Client: The target is a pyrroline-5-carboxylate reductase-like protein from Thermoprotei: MKIMEDLTIGILGAGKIGSAIVRAIRLKYPSIHVIATARKDETLRNVKDLEVETTKDNNYAVNKSDVIILSVKPQHFPTVLRQVGIESWRDKVVISIMAGVKLSTLSTLLNNAEVYRAMPNINAIVYKSTTTIAENNGKSRELVENIFKTLGNVYWLPEEYLDIWTALVR

My starting binder is this nanobody: QVQLQESGGGLVQPGGSLRLSCAASGSTVSGNTVGWYRQAPGKQREPVAISLTDGLTAYAEPVKGRFTISRDNAQNKVYLQMNSLKPEDTAVYYCWLKVNRRPGFSWGQGTQVTVSS

The two are predicted to dock like this:
Amino acid sequence: MKIMEDLTIGILGAGKIGSAIVRAIRLKYPSIHVIATARKDETLRNVKDLEVETTKDNNYAVNKSDVIILSVKPQHFPTVLRQVGIESWRDKVVISIMAGVKLSTLSTLLNNAEVYRAMPNINAIVYKSTTTIAENNGKSRELVENIFKTLGNVYWLPEEYLDIWTALVR
Amino acid sequence: QVQLQESGGGLVQPGGSLRLSCAASGSTVSGNTVGWYRQAPGKQREPVAISLTDGLTAYAEPVKGRFTISRDNAQNKVYLQMNSLKPEDTAVYYCWLKVNRRPGFSWGQGTQVTVSS
């Protein structure tokens, strides 16, 4: 595993949550190379001020990245799968923030990727969000934790706790 | 070794209340994430409530507003106050504790809650 400062992180989907993650990463780790994707140029403007590489080409972003954050809506995931060559996922760290897409589904569809599920809450934009991450057997736990600690607190939970909650409450 | 012992279950009429208790040993409640899940016969286990170390709590939708998770750090215990009980709340209730440095969690033997006329 490369050290944090040597990484390239691809964020597929630079919408509201995806761009908040890009901003948090750029603030904490300015040396990390970030590639952000979106379907529309106007969505990519969300990250133009952050000195990140932008593209509409998901396959390019996956091939160039060490870590991929899947930040598309779940109904768009099949399109991403058609756009990215199956061998492009091999040996990547893939972190899904898509609601309802289980670790078992990700493992099956993402050809030998090391998969994680994380659910940042609705306050990711204000840098004090709480991110819940599904327990798994992955070897990149510290890396994944460090990425989401840029947004706020991180808690590793059994996977069944990620989708059932309507909201965390103070 | 972390050990968890639930108590406080029993038979109660619909609309009634119970308070479940979970005594922890081998680790502290105050330093760890804790929660409750339940399992009815022939069903998959389901989350009930969670309490994070920073004061956040969350509840599964069927119990929200009726159940409250709390801690007693001095006695090293976790509680689940269950109000307005319904027949569908009938299950074995388990407390659990997330042990740092390892995947997974520790859990107790469970306590039976039966809501019936």

Where does it sit?

Consultant: It covers a target strand carrying Tyr155 and Leu157, the loop at Pro158, and a helical stretch containing Glu160, Tyr161 and Trp165. The binder uses CDR2, CDR3 and part of its framework. Numbering is sequential along each chain, with no antibody scheme. All structures and outcomes here are computed, and none comes from a binding measurement.

Client: What happens if I change binder threonine 57 to leucine, in CDR2?

Consultant: That variant ranks worse. Thr57 only grazes the target's Leu168 and Val169, and with leucine the complex has no reliable predicted arrangement. Such light contacts do not explain the loss, and the starting design remains the parent sequence.

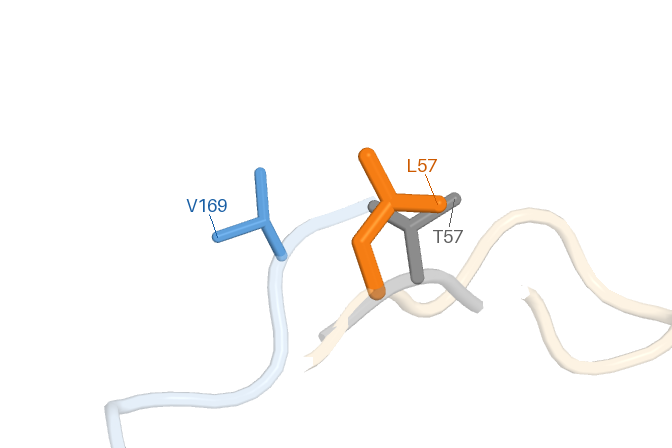
Threonine 57 to leucine near target Val169, with the old side chain gray, the new one orange and target residues blue. Throughout, dashed lines are the polar contacts of just the one model drawn; the discussion ignores those that don't recur across predictions.

Client: And threonine 53 to proline, also in CDR2?

Consultant: It ranks better and becomes the parent sequence. Threonine hardly reaches the target's Tyr155, whereas proline rests against it. Proline's ring may suit that aromatic surface while also stiffening the loop. Elsewhere, binder Asn100 gains a hydrogen bond to the backbone of target Val154.

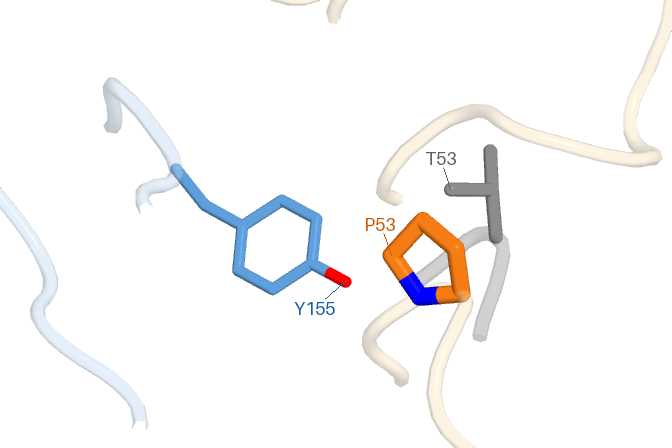
Threonine 53 to proline beside target Tyr155.

Client: What about arginine 101 to asparagine, in CDR3?

Consultant: The substitution is predicted to be harmless, with no real gain, so it is not kept. Arg101 forms a salt bridge with target Glu145 but also lies near the positive Lys149. Asparagine only brushes Glu145, so the lost attraction and relieved repulsion may cancel. Binder Phe105 gains contact with target Glu135, while Asn100 loses its bond to Val154.

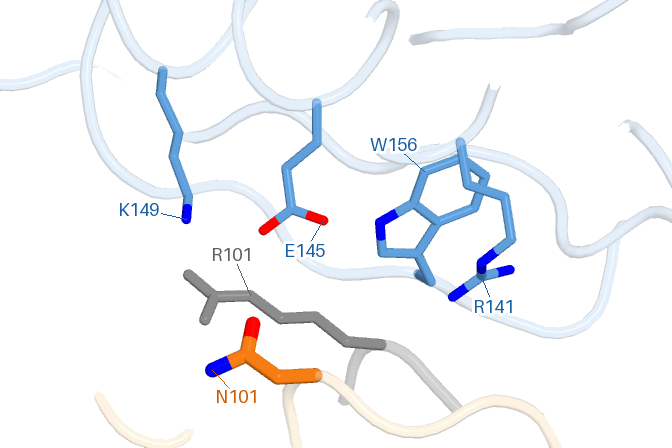
Arginine 101 to asparagine, with target Arg141, Glu145, Lys149 and Trp156.

Client: Suppose I combine threonine 57 to valine with arginine 101 to serine?

Consultant: Together they rank better, and both enter the parent sequence. Thr57 by now has a backbone hydrogen bond to target Val169; valine loses it and lightly touches Trp165 and Leu168. Ser101 makes no lasting contact, and binder Phe105 again meets Glu135. The salt bridge at 101 looks dispensable, but the contacts do not clearly explain the gain or assign it to either substitution.

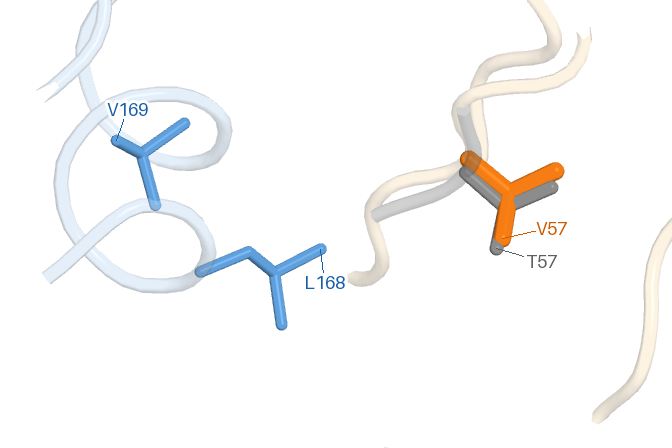
Threonine 57 to valine near target Leu168 and Val169.

Client: How does valine 57 to phenylalanine fare?

Consultant: The ranking is about the same, so valine stays. The ring lies against target Arg170, replacing valine's faint contacts with Trp165 and Leu168. A large side chain can apparently fit here, so bulk alone is an unlikely explanation for the earlier leucine result.

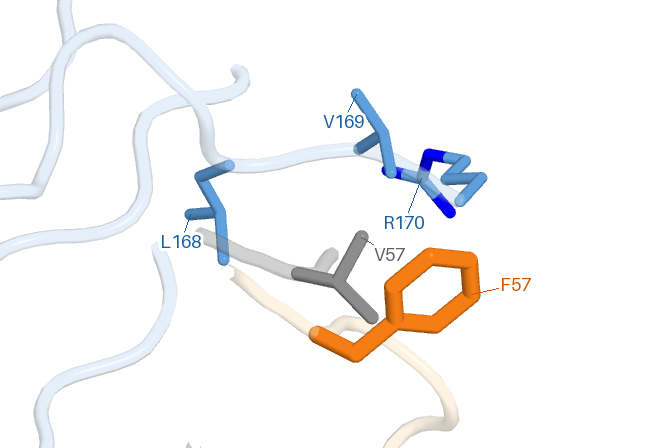
Valine 57 to phenylalanine, with target Leu168, Val169 and Arg170.

Client: Next door in CDR2, what about alanine 58 to methionine?

Consultant: This is predicted to be harmful, and alanine stays. Ala58 nestles against the target's Ile164, Trp165 and Leu168, while methionine keeps only Trp165. A methyl group probably lets the binder approach this hydrophobic helix face more closely than a long side chain does.

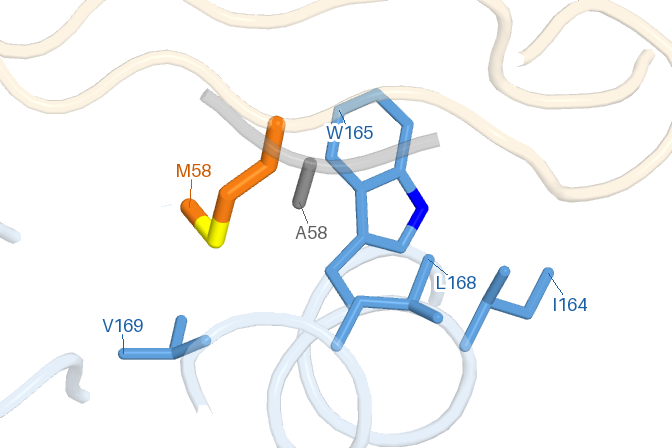
Alanine 58 to methionine, with target Ile164, Trp165, Leu168 and Val169.

Client: What of leucine 52 to threonine in CDR2, with tryptophan 96 to tyrosine in CDR3?

Consultant: The pair ranks far worse and is dropped. In the parent sequence, Leu52 contacts the target's Tyr155 and Trp165, while Trp96 lies against Pro158 and Tyr161 and hydrogen-bonds to the latter. The variant yields no trustworthy pose. A shorter, more polar residue at 52 may cover the aromatic rings poorly, but either substitution could be responsible.

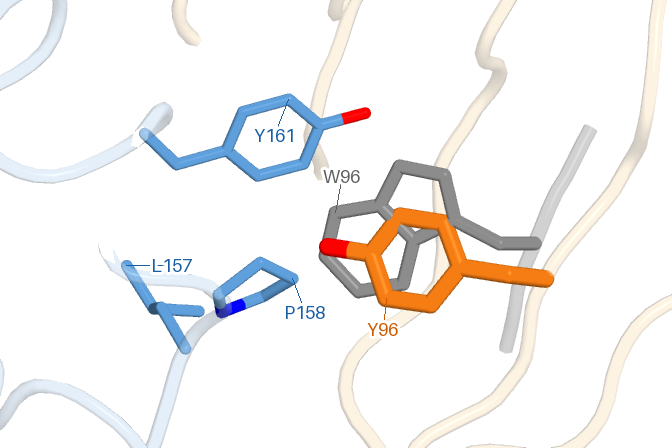
Tryptophan 96 to tyrosine, with target Leu157, Pro158 and Tyr161.

Client: In CDR1, what does threonine 33 to isoleucine do?

Consultant: It is predicted to be helpful and is carried forward. Threonine contacts target Leu157, and isoleucine spans both Leu157 and Tyr155, plausibly a better match for this nonpolar patch. CDR3 contacts shift too. Binder Lys98 gains contact with Glu135 and a hydrogen bond to the Trp156 backbone, while Trp96 leaves Pro158 and Phe105 leaves Glu135 and Leu157.

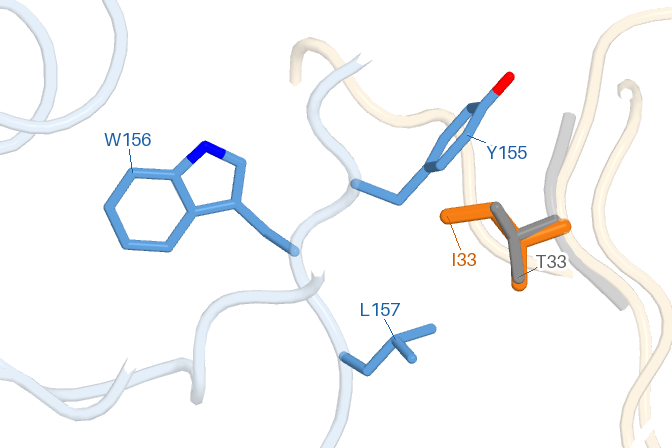
Threonine 33 to isoleucine, with target Tyr155, Trp156 and Leu157.

Client: And proline 53 to glutamine with glycine 55 to leucine, both in CDR2?

Consultant: That variant ranks far worse, so neither is adopted. Gln53 hydrogen-bonds to target Tyr155 where proline lay against it, and Leu55 loses glycine's slight contact with Arg170. Binder Asp54 no longer rests on Tyr155, although Leu52 gains Leu157. Proline and glycine both have unusual backbone preferences, so replacing either might distort the loop.

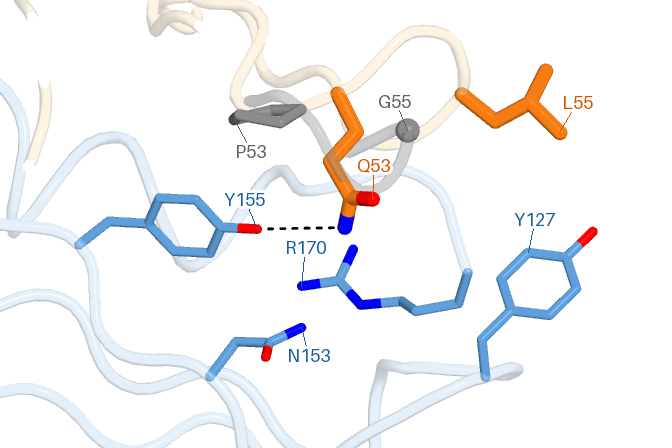
Proline 53 to glutamine and glycine 55 to leucine, with target Tyr127, Asn153, Tyr155 and Arg170.

Client: How about phenylalanine 105 to leucine, in CDR3?

Consultant: Leucine ranks better and joins the parent sequence. Both side chains sit against target Pro158, so the contacts leave the gain unexplained. An aromatic ring seems unnecessary there.

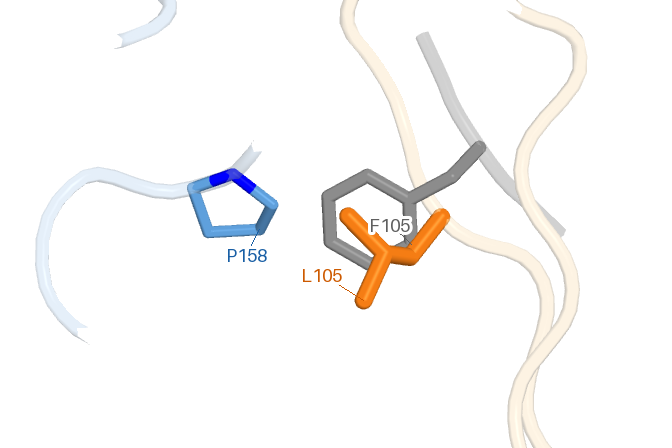
Phenylalanine 105 to leucine beside target Pro158.

Client: What if I pair proline 53 to valine with arginine 102 to lysine, in CDR3?

Consultant: The combination is predicted to be harmful and is set aside. Valine still contacts target Tyr155, and lysine, like arginine, only skims Glu135 and Arg141. Binder Leu52 and Ala58 even gain contacts with Leu157 and Leu168, respectively. Losing proline's rigidity could matter, but the contacts show no clear cause, and the lysine may contribute.

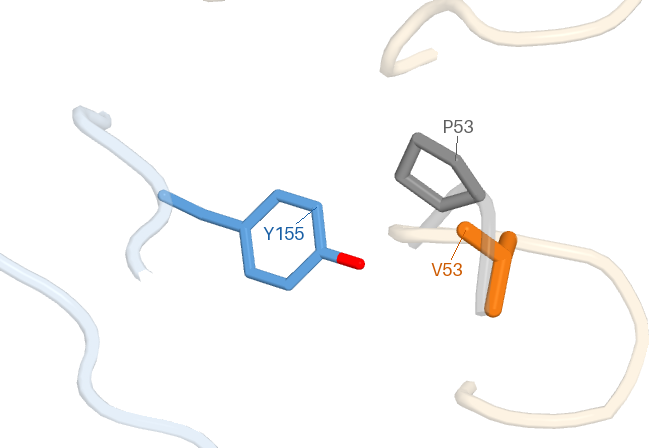
Proline 53 to valine beside target Tyr155.

Client: Now isoleucine 33 to threonine together with leucine 52 to aspartate?

Consultant: These rank far worse, and the parent sequence stands. Ile33 and Leu52 both cover target Tyr155, with Ile33 also on Leu157, and no dependable pose is found without them. The variant undoes a helpful substitution and puts a charge where a nonpolar side chain sat. Burying aspartate is probably costly, though its share cannot be separated.

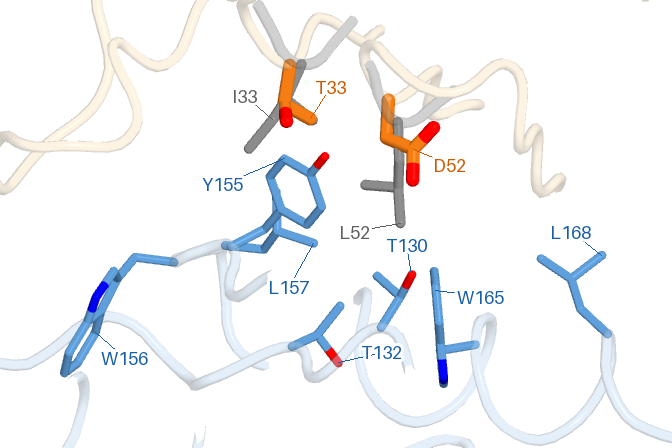
Leucine 52 to aspartate and isoleucine 33 to threonine, with target residues including Tyr155, Leu157 and Trp165.

Client: What about isoleucine 33 to valine with lysine 98 to alanine, in CDR3?

Consultant: The prediction is that they are very harmful, so both are discarded. Valine still reaches target Tyr155 and Leu157. Lys98, despite the nearby positive Arg141, forms a salt bridge with Glu135, lies against Trp156 and hydrogen-bonds to its backbone; alanine keeps none of this. Binder Asn100 loses its bonds to Arg141 and Val154, and Asp54 slips off Tyr155, though Ser101 gains Trp156. The lysine may help hold CDR3 in place.

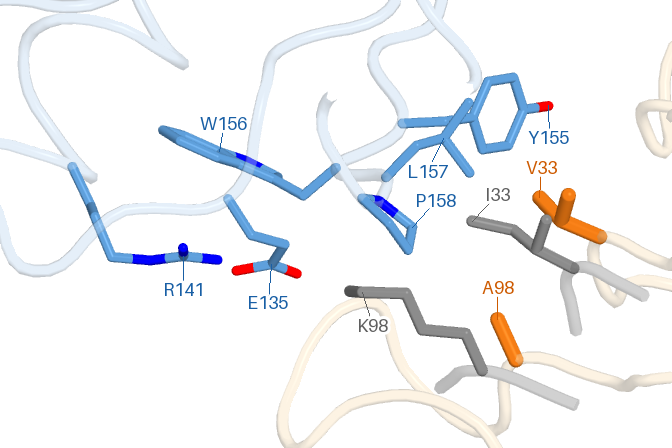
Lysine 98 to alanine and isoleucine 33 to valine, with target residues including Glu135, Arg141, Tyr155 and Trp156.

Client: And isoleucine 33 to valine alone?

Consultant: It ranks worse, though less severely than the pair, and isoleucine stays. Valine touches the same target residues, Tyr155 and Leu157, but with one carbon fewer it may fill the space less well. Binder Asn100 loses contact with Tyr155, while Ile50 gains Trp165. The comparison suggests that removing Lys98 causes the additional damage in the previous variant.

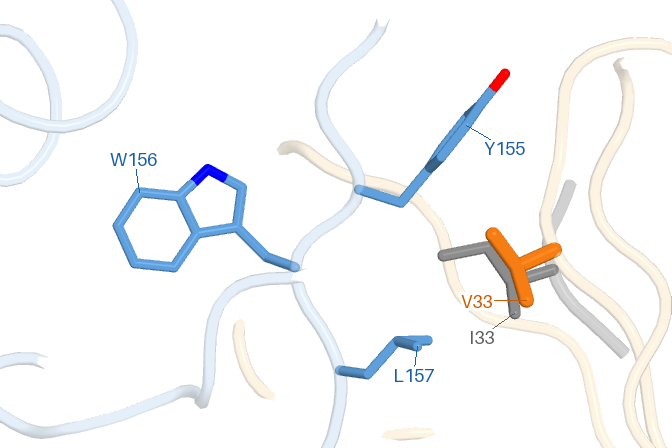
Isoleucine 33 to valine, with target Tyr155, Trp156 and Leu157.

Client: What comes of aspartate 54 to asparagine with tryptophan 96 to isoleucine?

Consultant: This variant ranks better and becomes the parent sequence. Asn54 keeps aspartate's hydrogen bond to target Thr130 and its contact with Tyr155, but loses the bond to Asn153. Ile96 scarcely touches Tyr161, giving up tryptophan's packing and hydrogen bond, while the backbone of framework Ala49 gains a bond to that tyrosine. Removing a charge or making room around Tyr161 could each help, so neither substitution gets sole credit.

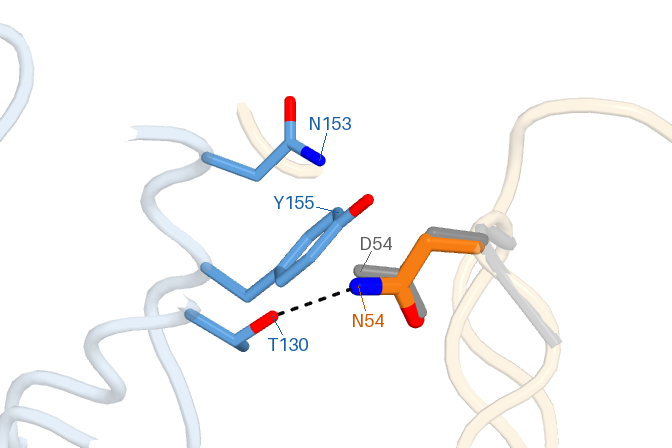
Aspartate 54 to asparagine, with target Thr130, Asn153 and Tyr155.

Client: And asparagine 100 to leucine with serine 101 to tryptophan, in CDR3?

Consultant: They rank far worse and are not kept. Asn100 hydrogen-bonds to the backbone of target Val154 and Trp156, and through its own backbone to Arg141. Leucine retains only the contact with Tyr155. Trp101 finds no stable partner, where serine lightly touched Arg141. Losing the amide's bonds to the strand is a likely cause, although the bulky tryptophan may also disturb the loop.

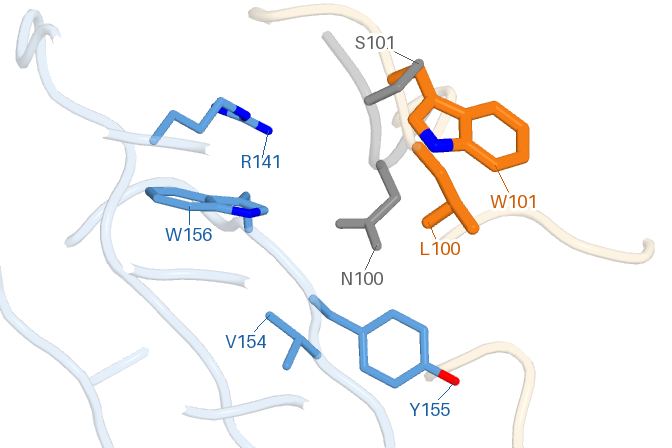
Asparagine 100 to leucine and serine 101 to tryptophan, with target Arg141, Val154, Tyr155 and Trp156.

Client: Which design is best overall?

Consultant: The one carrying Ile33, Pro53, Asn54, Val57, Ile96, Ser101 and Leu105. It ranks far better than the start, and its interface is predicted with confidence.

Its sequence is: QVQLQESGGGLVQPGGSLRLSCAASGSTVSGNIVGWYRQAPGKQREPVAISLPNGLVAYAEPVKGRFTISRDNAQNKVYLQMNSLKPEDTAVYYCILKVNSRPGLSWGQGTQVTVSS

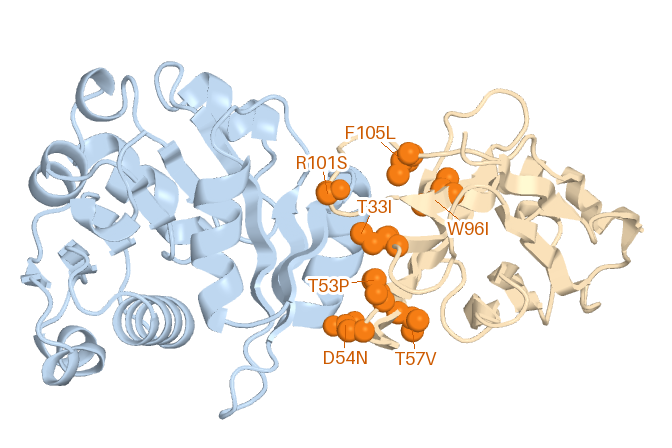
The final complex, with the target pale blue, the binder pale orange and side chains that differ from the start as orange spheres.

Client: So what does this target want from a binder?

Consultant: The predictions favor nonpolar cover for the target's Tyr155, Leu157 and Trp165. On the binder, that means isoleucine at 33, leucine at 52 and proline at 53, alongside Ile50 and Leu56, with a small alanine at 58 against the helix. Leucine is preferred to phenylalanine at 105, against Pro158.

They also favor well-placed polar groups: Lys98 for target Glu135 and the Trp156 backbone, and Asn100 for the strand's backbone. Asn54 bonds to Thr130. The binder's framework holds the Glu160 and Tyr161 region through Trp36, Tyr37, Pro47 and Ala49, though none of these is varied here. Arginine at 101 and tryptophan at 96 both appear dispensable.

The predictions argue against shrinking Ile33, putting methionine at 58 or removing Lys98. With less certainty, since the evidence comes from paired substitutions, they also discourage polar or charged residues at 52 and replacing Pro53, Gly55 or Asn100.